The target is a glyoxalase from Bacteroidota, possibly a single domain of it.

Target sequence: MASKRHLKKNIQAITSDLVNYLYIKRSFLNELSDEKFYEALRKIVAINNEFLSRSNRPKGKNNSKTIKTYYKQLIADFNAQINEVLSIVDETVKDEKKK

Starting nanobody, numbered sequentially rather than by an antibody scheme: QVQLVESGGGLVQAGGSLRLSCAASGNISNFNVVGWYRQTPGSQRELVATIININNIFAGNTNYVDSVKGRFTISGDNAKNTVYLQMSSLKPEDTAVYYCNLVLVDDSDSEVYDYWGQGTQVTVSS

A model of the two together, with the target as the first chain:
């Protein structure tokens, strides 16, 4: 399991990369509407704030197994919310290129 | 609520350097994205560079349009609420009005706000 510091760095790195992806899609490729750009950005910021907060305050502090389970669930939840954002952003690209 | 003031533009010979500044006044969140854009007469504004500020970390993620990679560097000073664009090896085609843009998400209403500066002229002579 990565250290708490590594987890927080990864959360920030992934959310930052996703914001850069939004800018590329909207501004360089013209493949993302302003409405979807702002919607995705709101979600990314909410994800960043929530998961940095959750990474600092684990539940189950007096039991190492419960703490390990907490961080495993945190990572799973984070990945699910990132995929939700990607679904918003990539749906337009998939419709234009694949269908 | 937020005002952006660009400075540092001017006339410079090809191969020269300039540093643009974008100072933000007002209360900004821990999450914001600053972008530099440029525009020539008769053209659309072009994104030049972005820097993402998350939790007051200076080593934020940056991105550049291909034509300026290796020549321009975007950086920030969170203590001064200021973002810089260091421009080196300037070419006549870099001549444009440069605009600073701030995108921030307001924690109180979860809305995204866009702010623009007035622009600063950069002129690169051959």
């Amino acid at each position: 399991m990565a250290s708490k510091r590594h987890l927080k760095k990864n959360i920030q790195a992934i959310t930052s990369d996703l914001v850069n992806y939004l800018y590329i899609k909207r501004s360089f490729l013209n493949e993302l509407s302003d409405e979807k750009f702002y919607e995705a950005l709101r979600k990314i910021v909410a994800i960043n704030n929530e998961f940095l907060s959750r990474s600092n305050r684990p539940k189950g502090k007096n039991n190492s197994k419960t703490i390990k389970t907490y961080y495993k669930q945190l990572i799973a939840d984070f990945n699910a919310q990132i995929n939700e954002v990607l679904s918003i952003v990539d749906e337009t690209v998939k419709d234009e290129k694949k269908k | 609520q937020v005002q952006l003031v660009e400075s540092g533009g001017g006339l410079v010979q090809a191969g020269g350097s300039l540093r643009l500044s974008c100072a933000a006044s007002g209360n900004i969140s821990n999450f914001n994205v600053v972008g530099w854009y440029r525009q020539t007469p008769g053209s659309q504004r072009e994104l030049v560079a972005t820097i993402i500020n998350i939790n007051n970390i200076f080593a934020g993620n940056t991105n550049y349009v291909d034509s300026v990679k290796g020549r321009f560097t975007i950086s920030g000073d969170n203590a001064k609420n200021t973002v810089y664009l260091q421009m080196s090896s300037l070419k006549p085609e870099d001549t444009a009005v440069y605009y600073c843009n701030l995108v921030l998400v307001d924690d109180s209403d979860s809305e995204v706000y866009d702010y623009w500066g007035q622009g600063t002229q950069v002129t690169v002579s051959s």

All structures and outcomes here were predicted by computer, and none was tested experimentally.

The first candidate carried I54Y in the binder's CDR2, where the isoleucine had rested against target S16. It outperformed the starting design in silico and was carried forward. Y54 only grazed target Q12 and N48, so its contacts did not clearly explain the gain, though a longer side chain with a polar tip may have suited this polar patch.

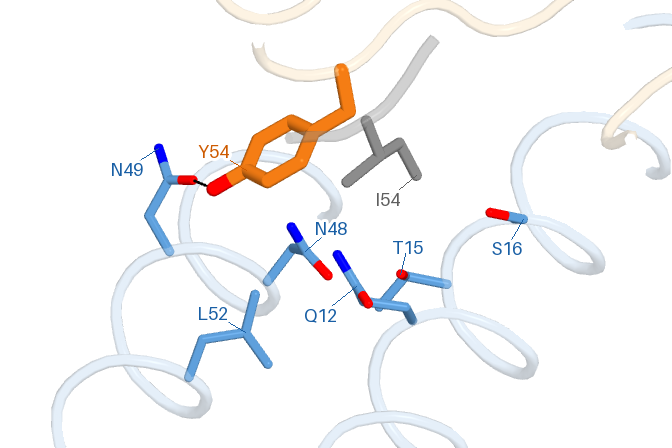
Binder edit I54Y near target Q12, S16 and N48, with the old side chain gray, the new one orange and target residues blue. Each close-up shows one of several predicted models, with close polar atoms joined by dashes; some don't hold up in repeat predictions, and the text doesn't count them.

The next candidate combined I52A in CDR2 with V105L in CDR3. Binder I52 had packed against target S16 and V19, and binder V105 against target L41 and V45. Predicted affinity fell sharply, and the pair was dropped. No reliable binding pose emerged. Alanine may have left a gap, or leucine may have crowded a snug site, but the effects could not be separated.

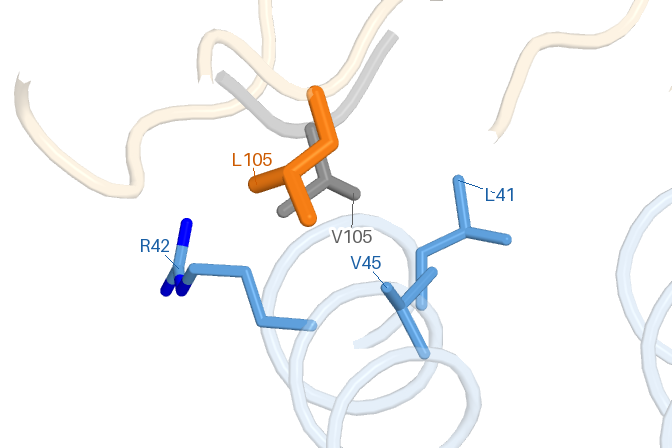
Binder edit V105L beside target L41, R42 and V45.

Y54V was then paired with L104K in CDR3. The tyrosine had brushed target Q12 and N48, while the leucine had no lasting contact with the target. This candidate badly underperformed the best design so far in silico. V54 touched target N48, K104 made no stable contact, and binder F31 lost target L41. Either the shorter reach at 54 or the new charge at 104 could have been responsible.

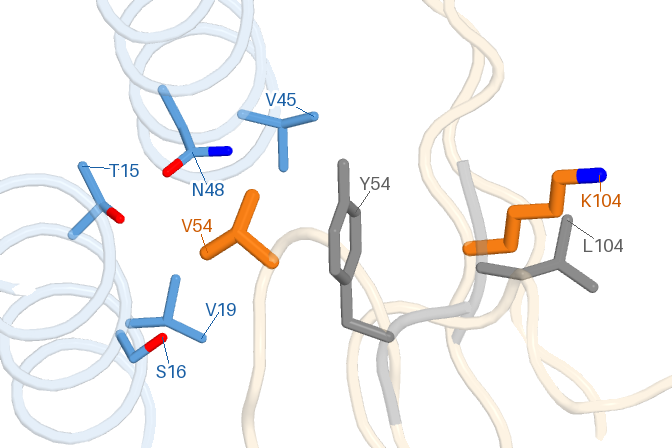
Binder edits Y54V and L104K, with the old binder overlaid on the new pose, and target S16, V19 and N48.

F31M in CDR1 came with D114M in CDR3. Binder F31 had covered target V19, L41 and V45, and binder D114 had lain against target Y38 and hydrogen-bonded to it. The edits were predicted to weaken binding greatly and were discarded. M31 kept V19 and V45 but missed L41, while M114 met Y38 without the hydrogen bond. Reduced hydrophobic coverage and the missing polar bond were both plausible costs.

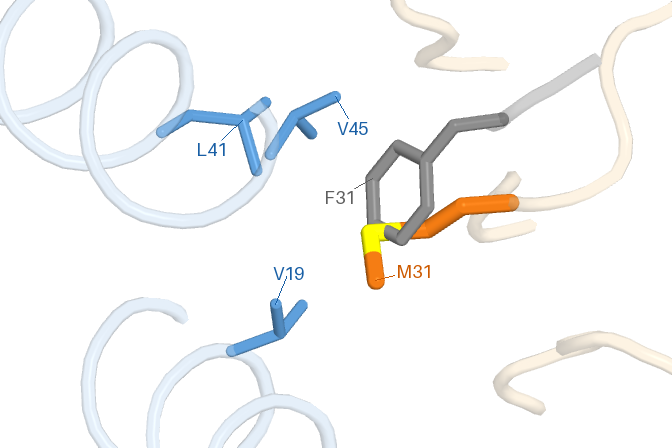
Binder edit F31M beside target V19, L41 and V45.

L104Q was tried alone, at a binder position with no persistent target contact. Predicted affinity fell, so leucine stayed. Q104 did not engage the target either, but contacts moved elsewhere: binder F31 traded target L41 for N48, binder Y54 settled against target Q12, and binder E111 formed a salt bridge with target R42. Any effect was probably indirect, perhaps through the shape of CDR3.

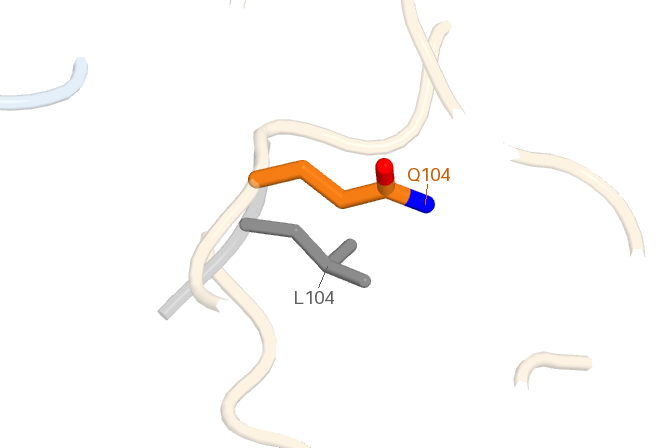
Binder edit L104Q, with no target residue close enough to draw.

Another candidate joined F31L to V103D in CDR3. Binder F31 had spanned target V19, L41 and V45, whereas V103 had only skimmed target Y23 and L41. It underperformed by a wide margin in silico and was set aside. D103 gained a hydrogen bond to target Y23 and a salt bridge with target R26, but L31 missed L41. Binder V112 also lost target R42, and binder D114 lost its hydrogen bond to target Y38. The new polar bonds may not have repaid these losses and the cost of stripping water from a charge.

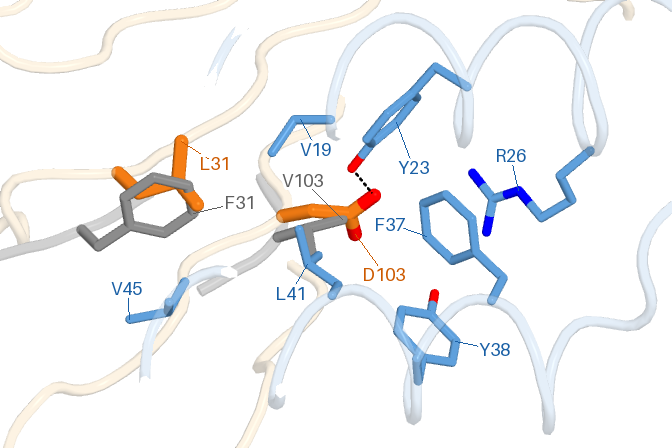
Binder edits F31L and V103D among target V19, Y23, R26, L41 and V45.

D114G removed the binder side chain that had packed against target Y38 and accepted its hydrogen bond. This single edit was predicted to weaken binding severely and was not kept. G114 had no stable target contact, and a new salt bridge between binder E111 and target R42 did not compensate. The carboxylate probably anchored this end of CDR3, although glycine may also have loosened the backbone.

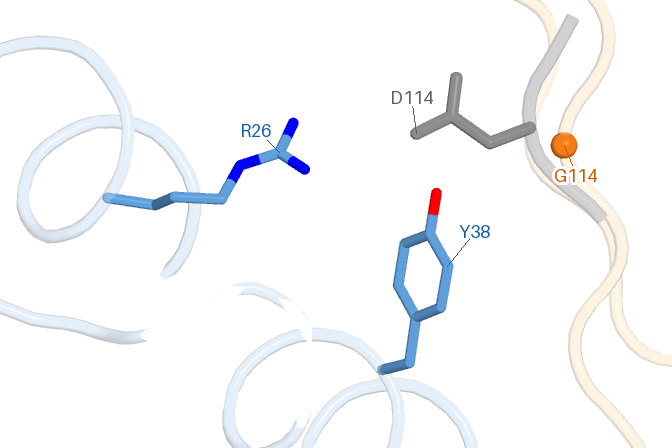
Binder edit D114G near target R26 and Y38.

E111D shortened an acidic CDR3 residue that had made only glancing contact with target R42. Predicted affinity was essentially unchanged, and glutamate stayed. D111 touched R42 just as lightly, suggesting that side-chain length mattered little at this edge.

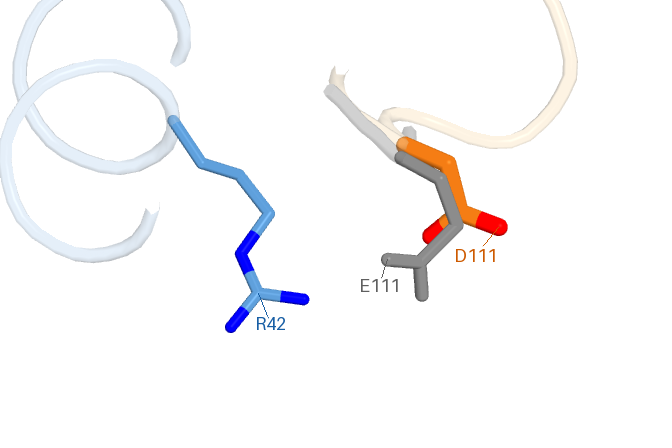
Binder edit E111D beside target R42.

F58L in CDR2 was combined with D114E. Binder F58 had no regular target contact, and D114 had packed against and hydrogen-bonded to target Y38. Predicted affinity rose, and both edits entered the best design so far, alongside Y54. E114 kept the hydrogen bond and added a salt bridge with target R26, while L58 remained uninvolved. In the binder's framework, Y37 gained packing against target S27, and N61 a hydrogen bond to target N20. Glutamate's extra methylene plausibly let one carboxylate serve two partners, though this candidate did not isolate that edit.

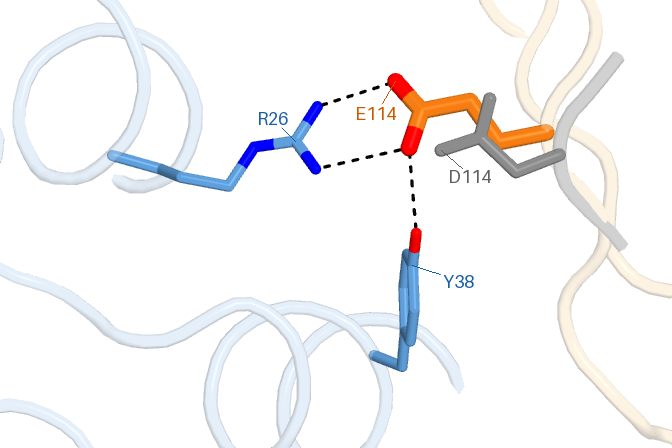
Binder edit D114E with target R26 and Y38.

Y54R was tested with V112G in CDR3. Binder Y54 had lightly touched target Q12 and N48, and V112 had nestled against target Y38, L41 and R42. The candidate heavily underperformed in silico and was rejected. R54 hydrogen-bonded to target T15, S16, N48 and the backbone of Q12, but G112 lost its contacts, the pose shifted, and binder F31 left target L41 and V45. Exposed hydrogen bonds may have been a poor exchange for buried hydrophobic surface.

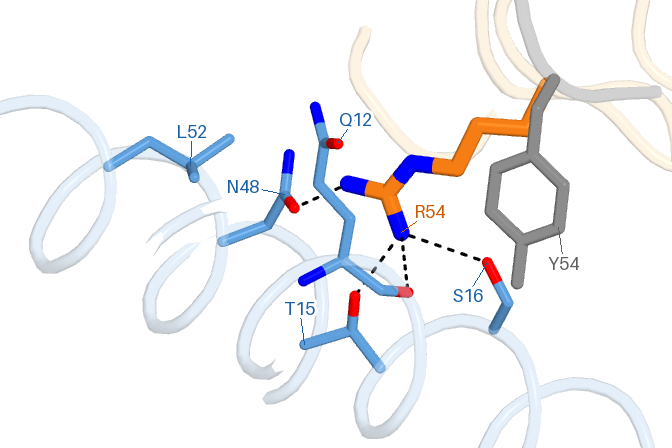
Binder edit Y54R, with the old binder overlaid on the new pose, near target Q12, T15, S16 and N48.

Two CDR3 edits followed, N101M and V112F. Binder N101 had scarcely reached target Y23, while V112 had sat against target Y38, L41 and R42. Together they were predicted to weaken binding drastically, and neither was retained. The complex had no dependable pose. Phenylalanine may have been too bulky for the valine's site, but methionine could also have disturbed the loop's base.

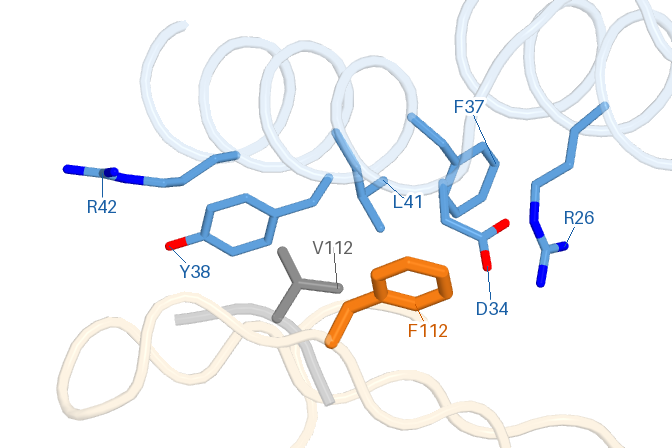
Binder edit V112F among target Y38, L41 and R42.

F31V and Y54F came next. In the best design so far, binder F31 had packed against target L41 and V45, and Y54 had grazed target Q12 and N48. Predicted affinity fell, and both edits were abandoned. V31 reached only V45, while F54 lay against target V19 and V45. Without its hydroxyl, the ring may have preferred the hydrophobic patch, yet it did not replace the lost contact with L41.

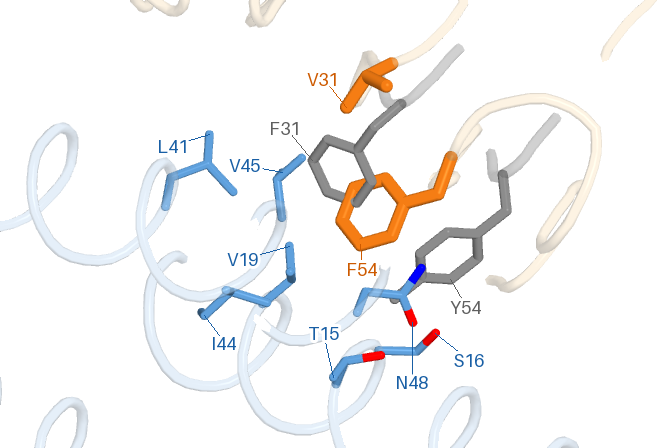
Binder edits Y54F and F31V near target V19, L41, V45 and N48.

Y54I and L58F restored two starting residues, replacing a tyrosine that brushed target Q12 and N48 and a leucine with no steady target contact. The candidate performed about as well in silico, and the best design so far stood. I54 returned to target S16, and F58 stayed out of the interface. Since D114E was the only remaining difference from the start, it probably accounted for much of the earlier gain, and tyrosine's advantage seemed to depend on context.

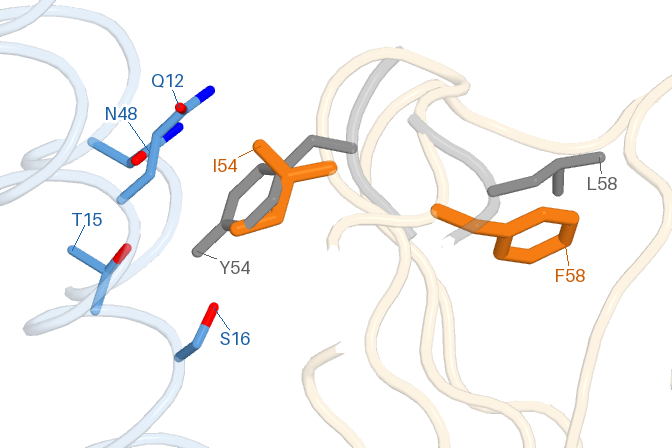
Binder edits Y54I and L58F, with target Q12, S16 and N48.

V33K in CDR1 was paired with V105I. Binder V33 had leaned on target Y23, and V105 on target L41 and V45. Predicted affinity fell steeply, so both valines stayed. No trustworthy pose was found. Burying a lysine could have been costly, and so could extra bulk at 105, with no way to tell them apart.

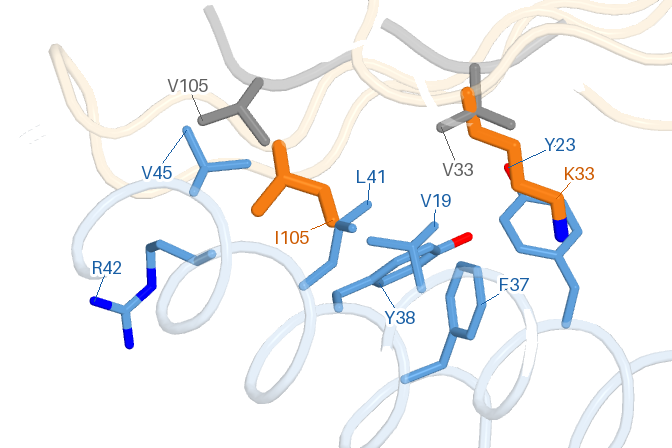
Binder edits V105I and V33K, overlaid on the earlier design's pose, near target Y23, L41 and V45.

Y54W was combined with L104Q. Binder Y54 had only skimmed target Q12 and N48, and L104 had no lasting target contact. The pair was predicted to strengthen binding, and both edits were carried forward. W54 packed against target Q12, T15, V45 and N48 and hydrogen-bonded to S16, while Q104 still made no stable contact. Because L104Q alone had underperformed in an earlier background, tryptophan was the likelier source of the gain. Its broad ring and NH donor appeared to suit a site that was partly hydrophobic and partly polar.

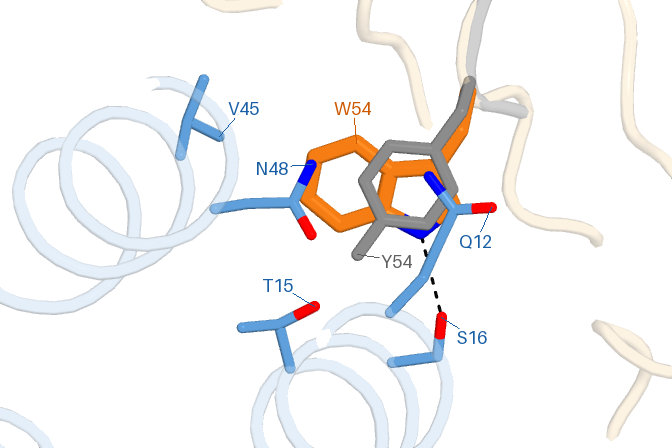
Binder edit Y54W among target Q12, T15, S16, V45 and N48.

V33P replaced the CDR1 valine resting on target Y23. It underperformed the best design so far in silico and was dropped. P33 still touched Y23, and binder V112 gained target L41, so the contacts did not explain the decline. Proline's constrained backbone and missing amide hydrogen may have strained the loop.

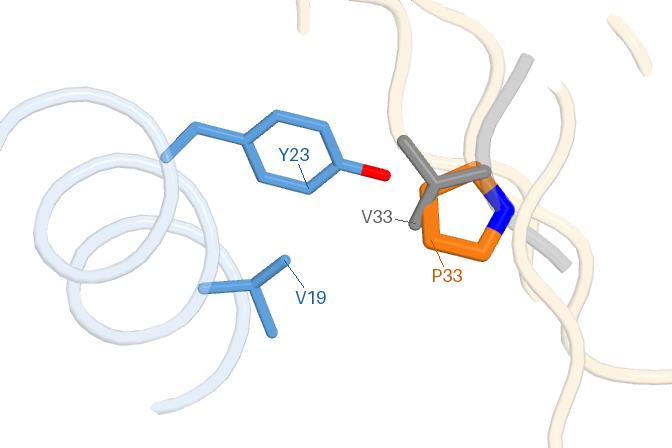
Binder edit V33P near target V19 and Y23.

I57L altered a CDR2 residue with no consistent target contact. Predicted affinity held level, and isoleucine stayed. L57 also lay outside the interface, and binder T50 lost a hydrogen bond to target N20 at no evident cost.

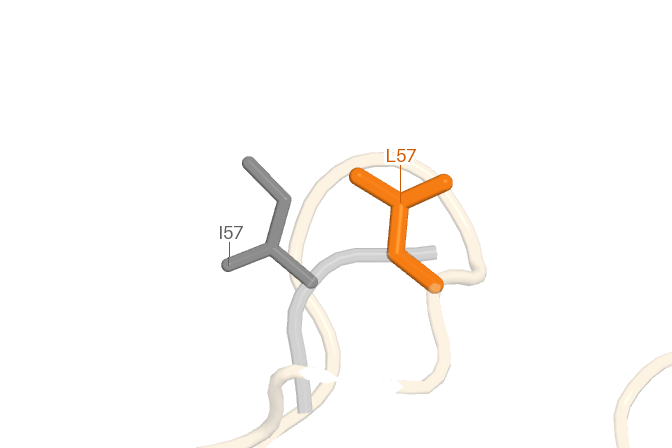
Binder edit I57L, with the old binder overlaid on the new pose and no target residue close enough to draw.

I57F put an aromatic ring in place of that same non-contacting isoleucine. The edit was predicted to leave binding about the same and was not adopted. F57 found no stable partner on the target, suggesting that this position tolerated varied hydrophobic side chains.

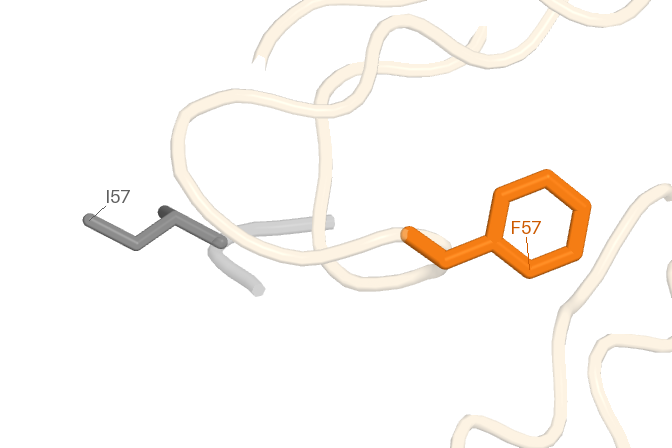
Binder edit I57F, with the old binder overlaid on the new pose and no target residue within drawing range.

The best design overall carried Y54W, F58L, L104Q and D114E. It far outperformed the starting nanobody in silico, and its interface was predicted with confidence.

Final sequence: QVQLVESGGGLVQAGGSLRLSCAASGNISNFNVVGWYRQTPGSQRELVATIINWNNILAGNTNYVDSVKGRFTISGDNAKNTVYLQMSSLKPEDTAVYYCNLVQVDDSDSEVYEYWGQGTQVTVSS

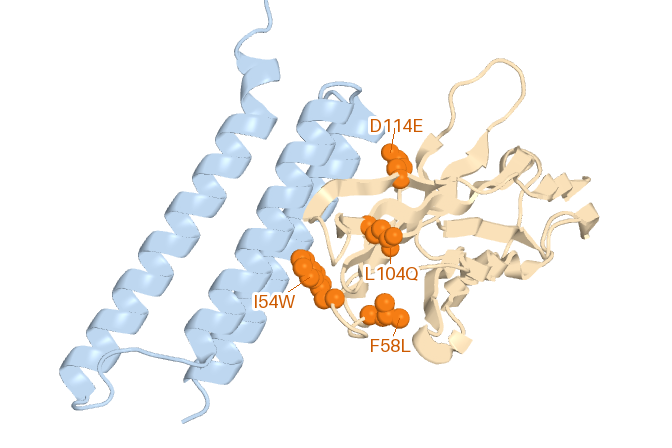
The whole final complex, with the target pale blue, the binder pale orange and side chains that differ from the start as orange spheres.

The predictions favored a binder that covered the target's helical hydrophobic patch at V19, L41 and V45, using an aromatic ring at binder 31 and compact aliphatic side chains at 52 and 105. Binder V112 fitted against target Y38 and R42, while binder V33, L47 and T50 gathered around target Y23. The framework extended this surface, with binder Y37 on target S27 and V65 on target F28. At the flanks, the preferred residues were tryptophan at binder 54, packing between target Q12 and N48 while bonding to S16, and glutamate at binder 114, reaching both target R26 and Y38.

The predictions disfavored removing the acid at binder 114 and placing proline at 33. Candidates that replaced F31, shrank I52, resized V105 or V112, or put a charge at 33 or 103 also fared poorly, though each carried a second edit. Conservative edits at binder 57 and 111 offered nothing, and extra polar bonds did not rescue predicted affinity when the central packing was lost.